The target is a response regulator receiver protein from Cyanothece sp.

Target sequence: MDVNNSFLQGLKILIADADEDTRLLYAEVFTYHGAEVVVAGSILQAEAALTQFHPDVVIADLVLEGRYVYDFLPEFEQRSVIVTTAVICRDEQEWALMRGIDFYLLKPVELDALVDAVCHSVQVHPVLCAC

Starting minibinder sequence: MKEKEKESSKALIRLYQFIMKKVKSILEEGRELDDETLEELKEEVEAFAEEEGIPFEMMLRYFILITIWFKRLQEQ

Co-folded model of the target and the binder:
């Protein structure tokens, strides 16, 4: 059994977060597990990745450039989407989940929880039958 | 070569997990993240980062990032 647990081989992940250190950390986690990762620090970069990279999963900060993630990427919500946020609001989490976000995680995110969320989100979508 | 790159990537993950574990332990004991506690924690994290070969600046950025997030959680 390999020490490098590459169980995400073939999975394409977009990480949309304004914070460079967060993008680096999440990218390290998922490339360590074999996923192909693209990062976006802006709405423009995220939109370009959606059309050019065709991610299977999007991990997005709740707010990017002052906009809610689901207000500027509506087609995004029809795919596996994991939202992270440093903001606690009693109604926001319920509202995000009602919009069809697969997972809503509070920062600082447990890395195991982030990986688990990705795994569960793709098992809900038929494209990841090899899991 | 590839093993060194994989090991360096793992070091950053281990740093993050180390900080998370330490802060959660402090909070589970009912302690606050006051300046004295944060300084003691920073010294522990610095020692860990040195052992893992993580540059001080990178260690400091992740230490600040994580501790700020936890402080925000405590405020609400």

All structures and changes in binding described here are computed predictions, not measurements.

## Step 1: K6Q

Against the target, the K6Q variant is predicted to perform on par with the starting design, which remains the baseline. Lys6, in the binder's first helix, only grazes target Tyr32, and glutamine makes no lasting contact, so little appears to be lost.

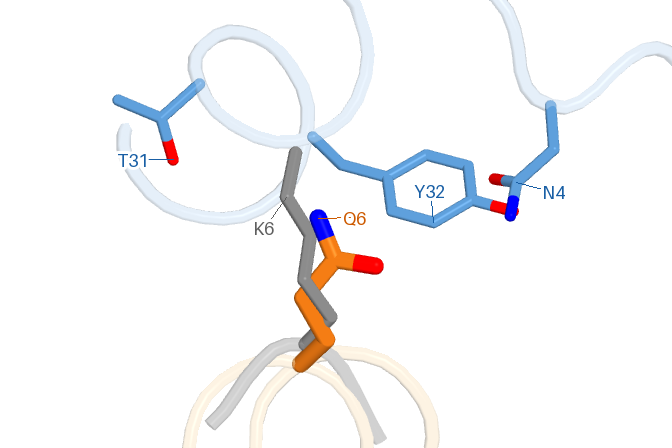
K6Q, with the old side chain in gray, the new one in orange, and target Asn4, Thr31 and Tyr32 in blue. Each close-up shows one of several predicted models, with close polar atoms joined by dashes; some don't hold up in repeat predictions, and the text doesn't count them.

## Step 2: Y16V

For Y16V, the predicted effect on binding is strongly unfavorable. Binder Tyr16, in helix 1, rests against target Leu25 and Leu111 and hydrogen-bonds to the backbone of Val109. The variant cannot be placed reliably on the target, but valine is probably a poor fit for the space tyrosine fills.

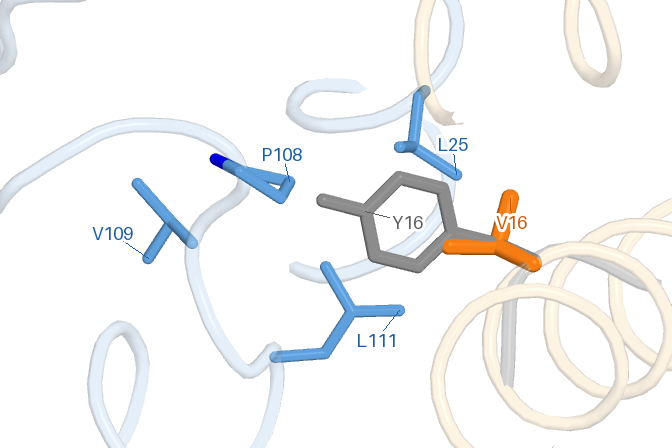
Y16V overlaid on the baseline pose, with target Leu25, Pro108, Val109 and Leu111.

## Step 3: Y62D

In silico, Y62D should sharply lower affinity for the target. Binder Tyr62, in helix 3, lies against target Asp21 and Leu25 and hydrogen-bonds to the Asp21 backbone. No dependable pose emerges for the variant. Exchanging a bulky ring for a negative charge near the target's acidic Asp21 is a plausible cause.

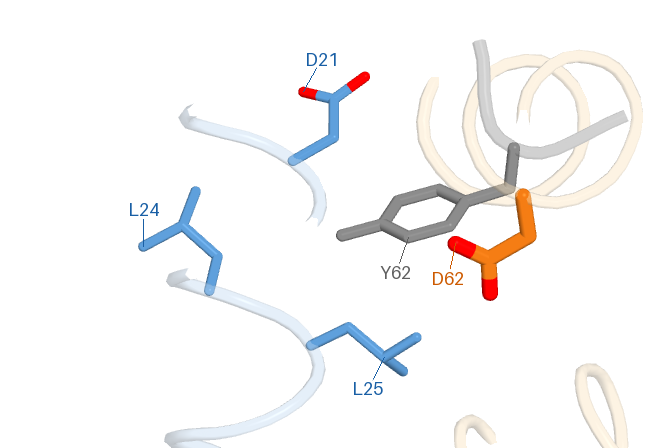
Y62D with target Asp21, Leu24 and Leu25.

## Step 4: S9Q and Q17E

In this model, S9Q and Q17E together appear to improve binding, and both enter the baseline. In helix 1, Ser9 touches and hydrogen-bonds to target Glu28. The longer Gln9 keeps these interactions, adds a hydrogen bond to target Thr31 and reaches Tyr32. Binder Lys6 also settles against target Tyr32, and binder Leu12 against target Glu28.

Binder Gln17 only brushes target Leu111 and Asp112, whereas Glu17 puts a like charge near Asp112. Gln9 therefore seems the likelier source of the gain, although neither replacement is tested alone.

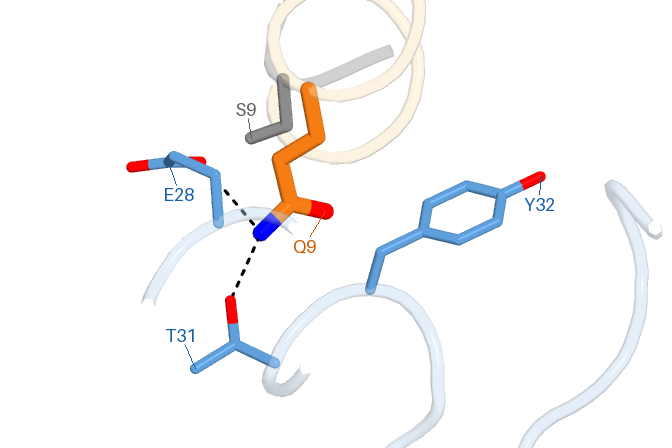
S9Q with target Glu28, Thr31 and Tyr32.

## Step 5: Y16F and R61L

The prediction flags Y16F with R61L for a possible large loss of affinity. Phenylalanine lacks the hydroxyl that links binder Tyr16 to target Val109, and leucine cannot form the salt bridge between binder Arg61, in helix 3, and target Asp21. The variant's placement is uncertain, and either change or both could be responsible.

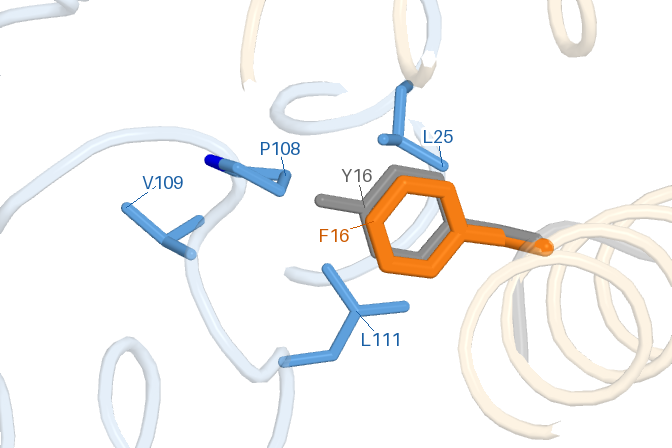
Y16F overlaid on the baseline pose, with target Leu25, Pro108, Val109 and Leu111.

## Step 6: L12A

Against the target, the L12A variant is predicted to perform worse than the baseline. Leu12, in helix 1, sits against target Leu25 and Glu28, while alanine scarcely reaches Leu25. Binder Gln9 also loses its hydrogen bond to target Glu28 and its contact with Tyr32, suggesting that leucine's bulk helps seat this part of the helix.

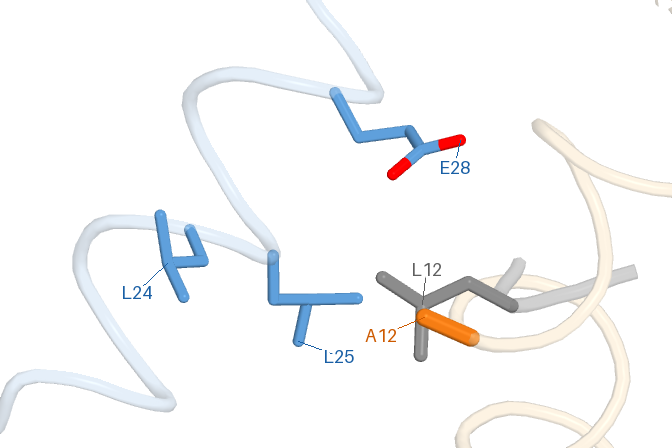
L12A with target Leu24, Leu25 and Glu28.

## Step 7: K6R

For K6R, the computed verdict on binding is neutral, and the baseline keeps lysine. Arginine preserves the contact with target Tyr32 and adds a hydrogen bond to its backbone. The bond brings no evident benefit, perhaps because it only replaces bonds to water.

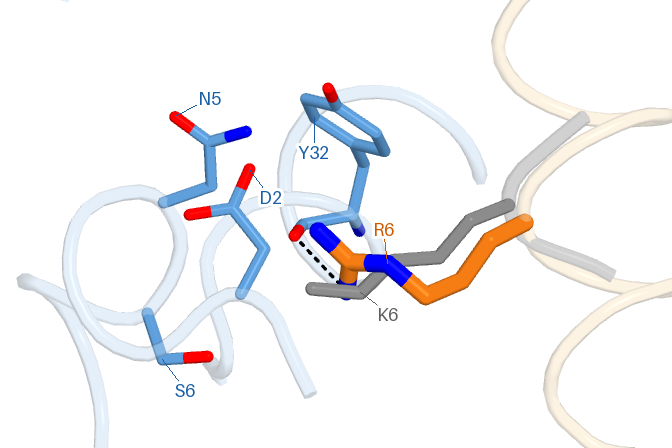
K6R with target Asp2, Asn5, Ser6 and Tyr32.

## Step 8: Y62A

In silico, Y62A should lower affinity. Alanine gives up the tyrosine's contacts with target Asp21 and Leu25. Binder Ile13 gains contact with target Leu111, but packing is lost between binder Gln9 and target Glu28, and between binder Leu12 and target Leu25. So small a side chain may leave the neighboring interface poorly supported.

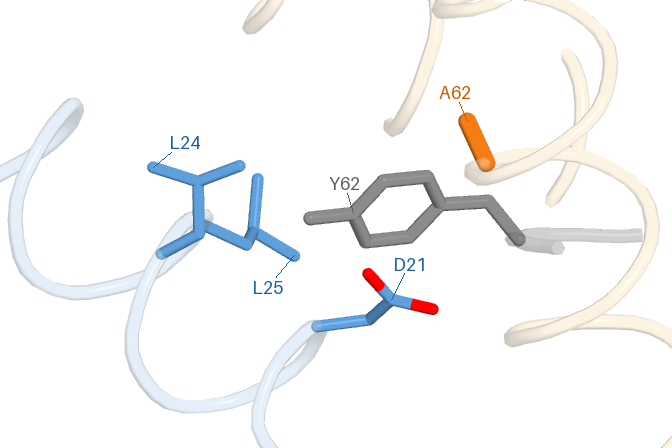
Y62A with target Asp21, Leu24 and Leu25.

## Step 9: Y16W

In this model, Y16W appears to leave the binder much worse at binding the target. Like tyrosine, tryptophan contacts target Leu25 and Leu111 and hydrogen-bonds to the Val109 backbone, so the contacts do not explain the loss. The larger ring may fit only with strain.

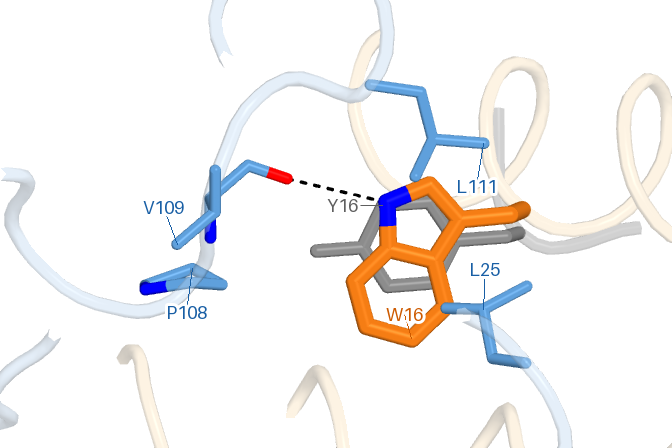
Y16W with target Leu25, Pro108, Val109 and Leu111.

## Step 10: K10E and L65F

K10E with L65F is flagged for a possible steep drop in predicted affinity. In helix 1, Glu10 keeps the lysine's contact with target Tyr32 and adds a hydrogen bond to it. In helix 3, Phe65 touches target Asp21, as leucine does, and also Thr22. These added contacts do not account for the decline. The charge reversal or the bulkier ring might suit this acidic surface poorly, but their effects cannot be separated.

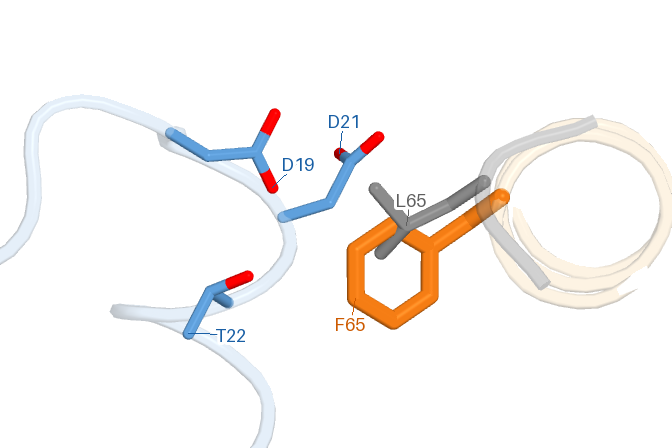
L65F with target Asp19, Asp21 and Thr22.

## Step 11: L65V and Q76E

The variant carrying L65V and Q76E is expected to perform far worse against the target than the baseline. The shorter Val65 loses the leucine's contact with target Asp21. At the binder's C-terminus, Gln76 touches target Val87 and Ile88 and hydrogen-bonds to the Ile88 backbone, whereas Glu76 keeps only the packing against Ile88.

Binder Lys6, Gln9 and Leu12 also lose interactions, with target Tyr32, Glu28 and Leu25 respectively. Either replacement could contribute to this apparent loosening.

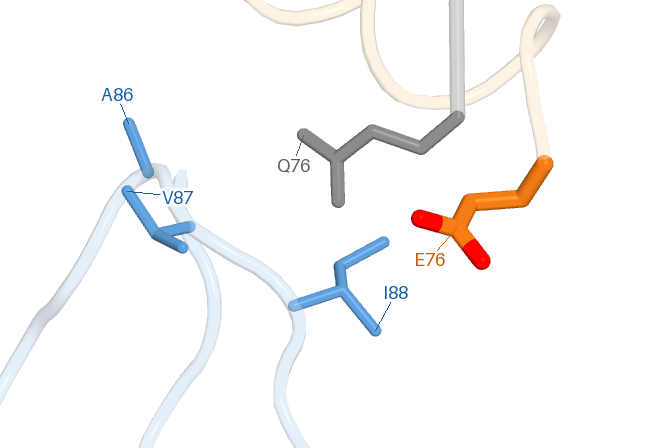
Q76E with target Ala86, Val87 and Ile88.

## Step 12: Y16I

For Y16I, the modelled verdict on binding is strongly unfavorable. As with valine, no trustworthy pose is found. Hydrophobicity alone seems insufficient here, since isoleucine offers neither the flat ring that meets target Leu25 and Leu111 nor a side-chain donor for Val109.

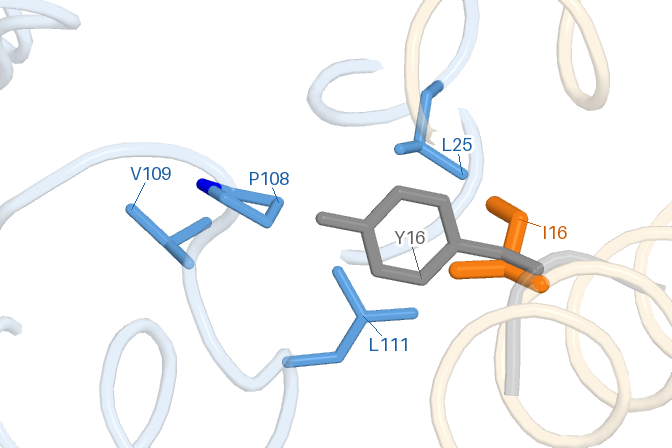
Y16I overlaid on the baseline pose, with target Leu25, Pro108, Val109 and Leu111.

## Step 13: L73V

In silico, L73V should reduce affinity for the target. Leu73, near the end of the binder's third helix, makes a hydrophobic contact with target Ile88. Valine loses it and only skims target Leu106 and Lys107, probably because it is too short to span the gap.

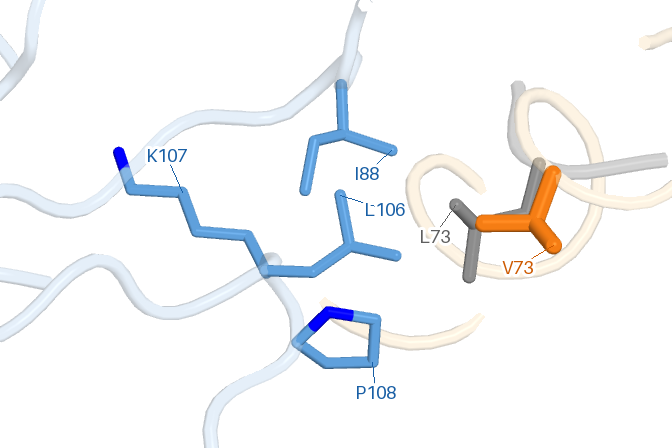
L73V with target Ile88, Leu106, Lys107 and Pro108.

## Step 14: R61Q

In this model, R61Q appears to weaken binding. Glutamine still lies against target Asp21 but cannot form the arginine's salt bridge. Because the packing survives, the positive charge is likely what matters at this position.

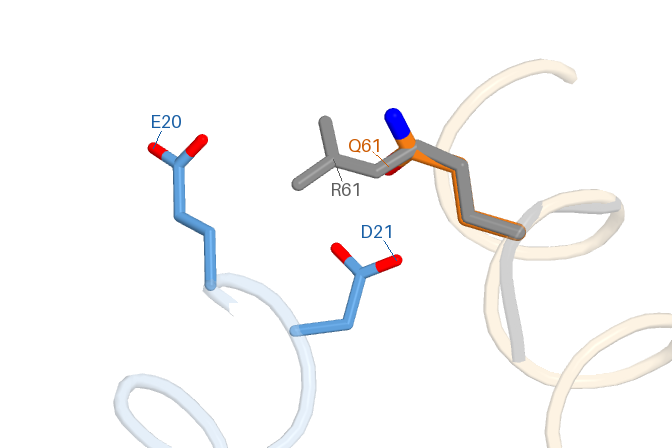
R61Q with target Glu20 and Asp21.

## Step 15: Q9T and R72Y

The prediction flags Q9T with R72Y for a possible loss of affinity. Binder Thr9 retains the interactions with target Glu28 and Tyr32 but lacks the glutamine's hydrogen bond to Thr31, and binder Lys6 slips off target Tyr32. Neither arginine nor tyrosine at binder position 72, in helix 3, engages the target consistently. Threonine's shorter reach is a reasonable explanation, though an indirect effect of R72Y cannot be excluded.

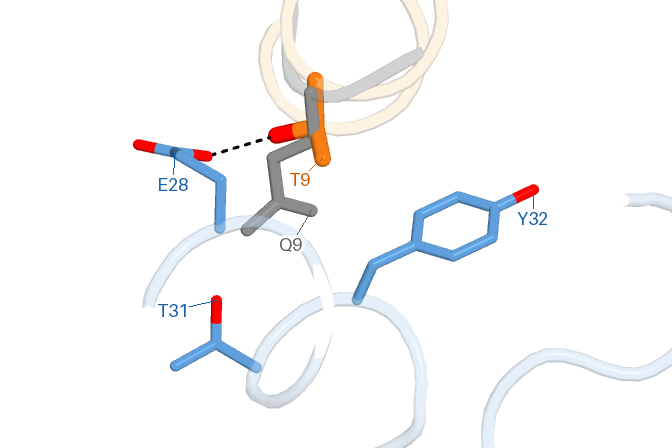
Q9T with target Glu28, Thr31 and Tyr32.

## Step 16: Y62I

Against the target, the Y62I variant is predicted to perform better than the baseline, and takes its place. Isoleucine gives up the tyrosine's hydrogen bond and packing at target Asp21 and Leu25, and makes no persistent target contact of its own. Elsewhere, binder Ile13 now meets target Leu111, and binder Met58 meets target Leu24.

The benefit thus seems indirect. Isoleucine may supply hydrophobic bulk that alanine and aspartate lack, while letting its neighbors approach the target more closely than tyrosine does. The Ile13 contact alone is unlikely to explain the gain, since it also appears with Y62A.

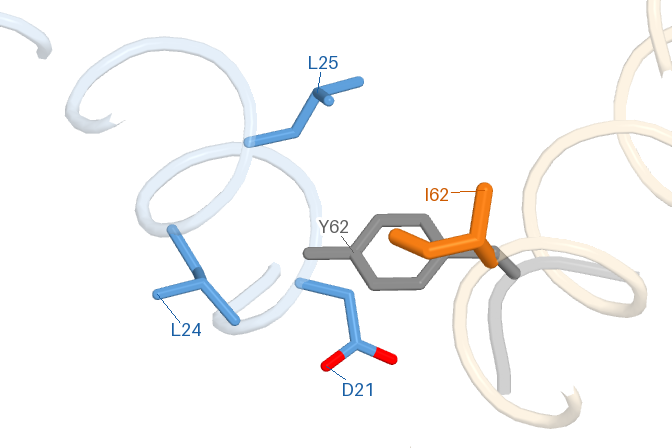
Y62I with target Asp21, Leu24 and Leu25.

## Step 17: A11D

For A11D, the predicted effect on binding is strongly unfavorable. Neither side chain has a stable contact with the target, yet interactions shift along helix 1. Binder Leu12, Ile13 and Glu17 gain contacts with target Leu24, Glu28 and Leu111 respectively. Binder Lys6 and Gln9 both leave target Tyr32, and the hydrogen bond from Gln9 to target Glu28 disappears. Aspartate favors helices much less than alanine and may distort or reposition this one.

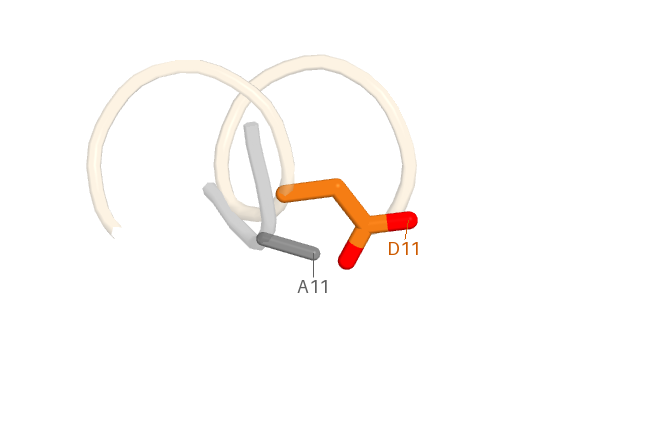
A11D, with the baseline binder overlaid on the new pose and no target residue near enough to draw.

## Final design and target preferences

The best design carries S9Q, Q17E and Y62I. It is predicted to bind far better than the starting design, and its interface is modelled with confidence.

Final sequence: MKEKEKESQKALIRLYEFIMKKVKSILEEGRELDDETLEELKEEVEAFAEEEGIPFEMMLRIFILITIWFKRLQEQ

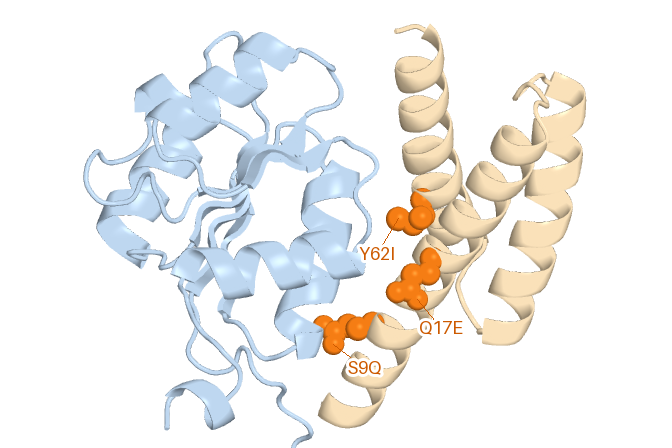
The final complex, with the target in pale blue, the binder in pale orange, and the side chains changed by S9Q, Q17E and Y62I as orange spheres.

In the binder's first helix, the predictions favor tyrosine at position 16, against target Leu25 and Leu111 and bonded to the Val109 backbone. They also favor leucine's bulk at 12 and, on evidence from paired replacements, a long polar glutamine at 9 that reaches target Glu28 and Thr31. Position 6 tolerates lysine, glutamine or arginine.

In helix 3, they favor a positive charge at 61 opposite target Asp21, a medium-sized hydrophobic isoleucine at 62, and a leucine at 73 long enough to reach target Ile88. Several positions contribute modelled contacts but are never varied. Binder Ile13 meets target Val29, Tyr32 and Leu111, binder Met20, Trp69 and Phe70 gather around target Pro108, and binder Lys24 forms a salt bridge with target Glu110.

The predictions argue against replacing binder Tyr16, shortening Leu12 or Leu73, neutralizing Arg61, or placing alanine at 62 or aspartate at 11 or 62. Binder Lys10, Leu65 and Gln76 are safest retained, although they are changed only in pairs. An added hydrogen bond does not by itself raise predicted affinity, and side chains with no direct target contact can shift it in either direction.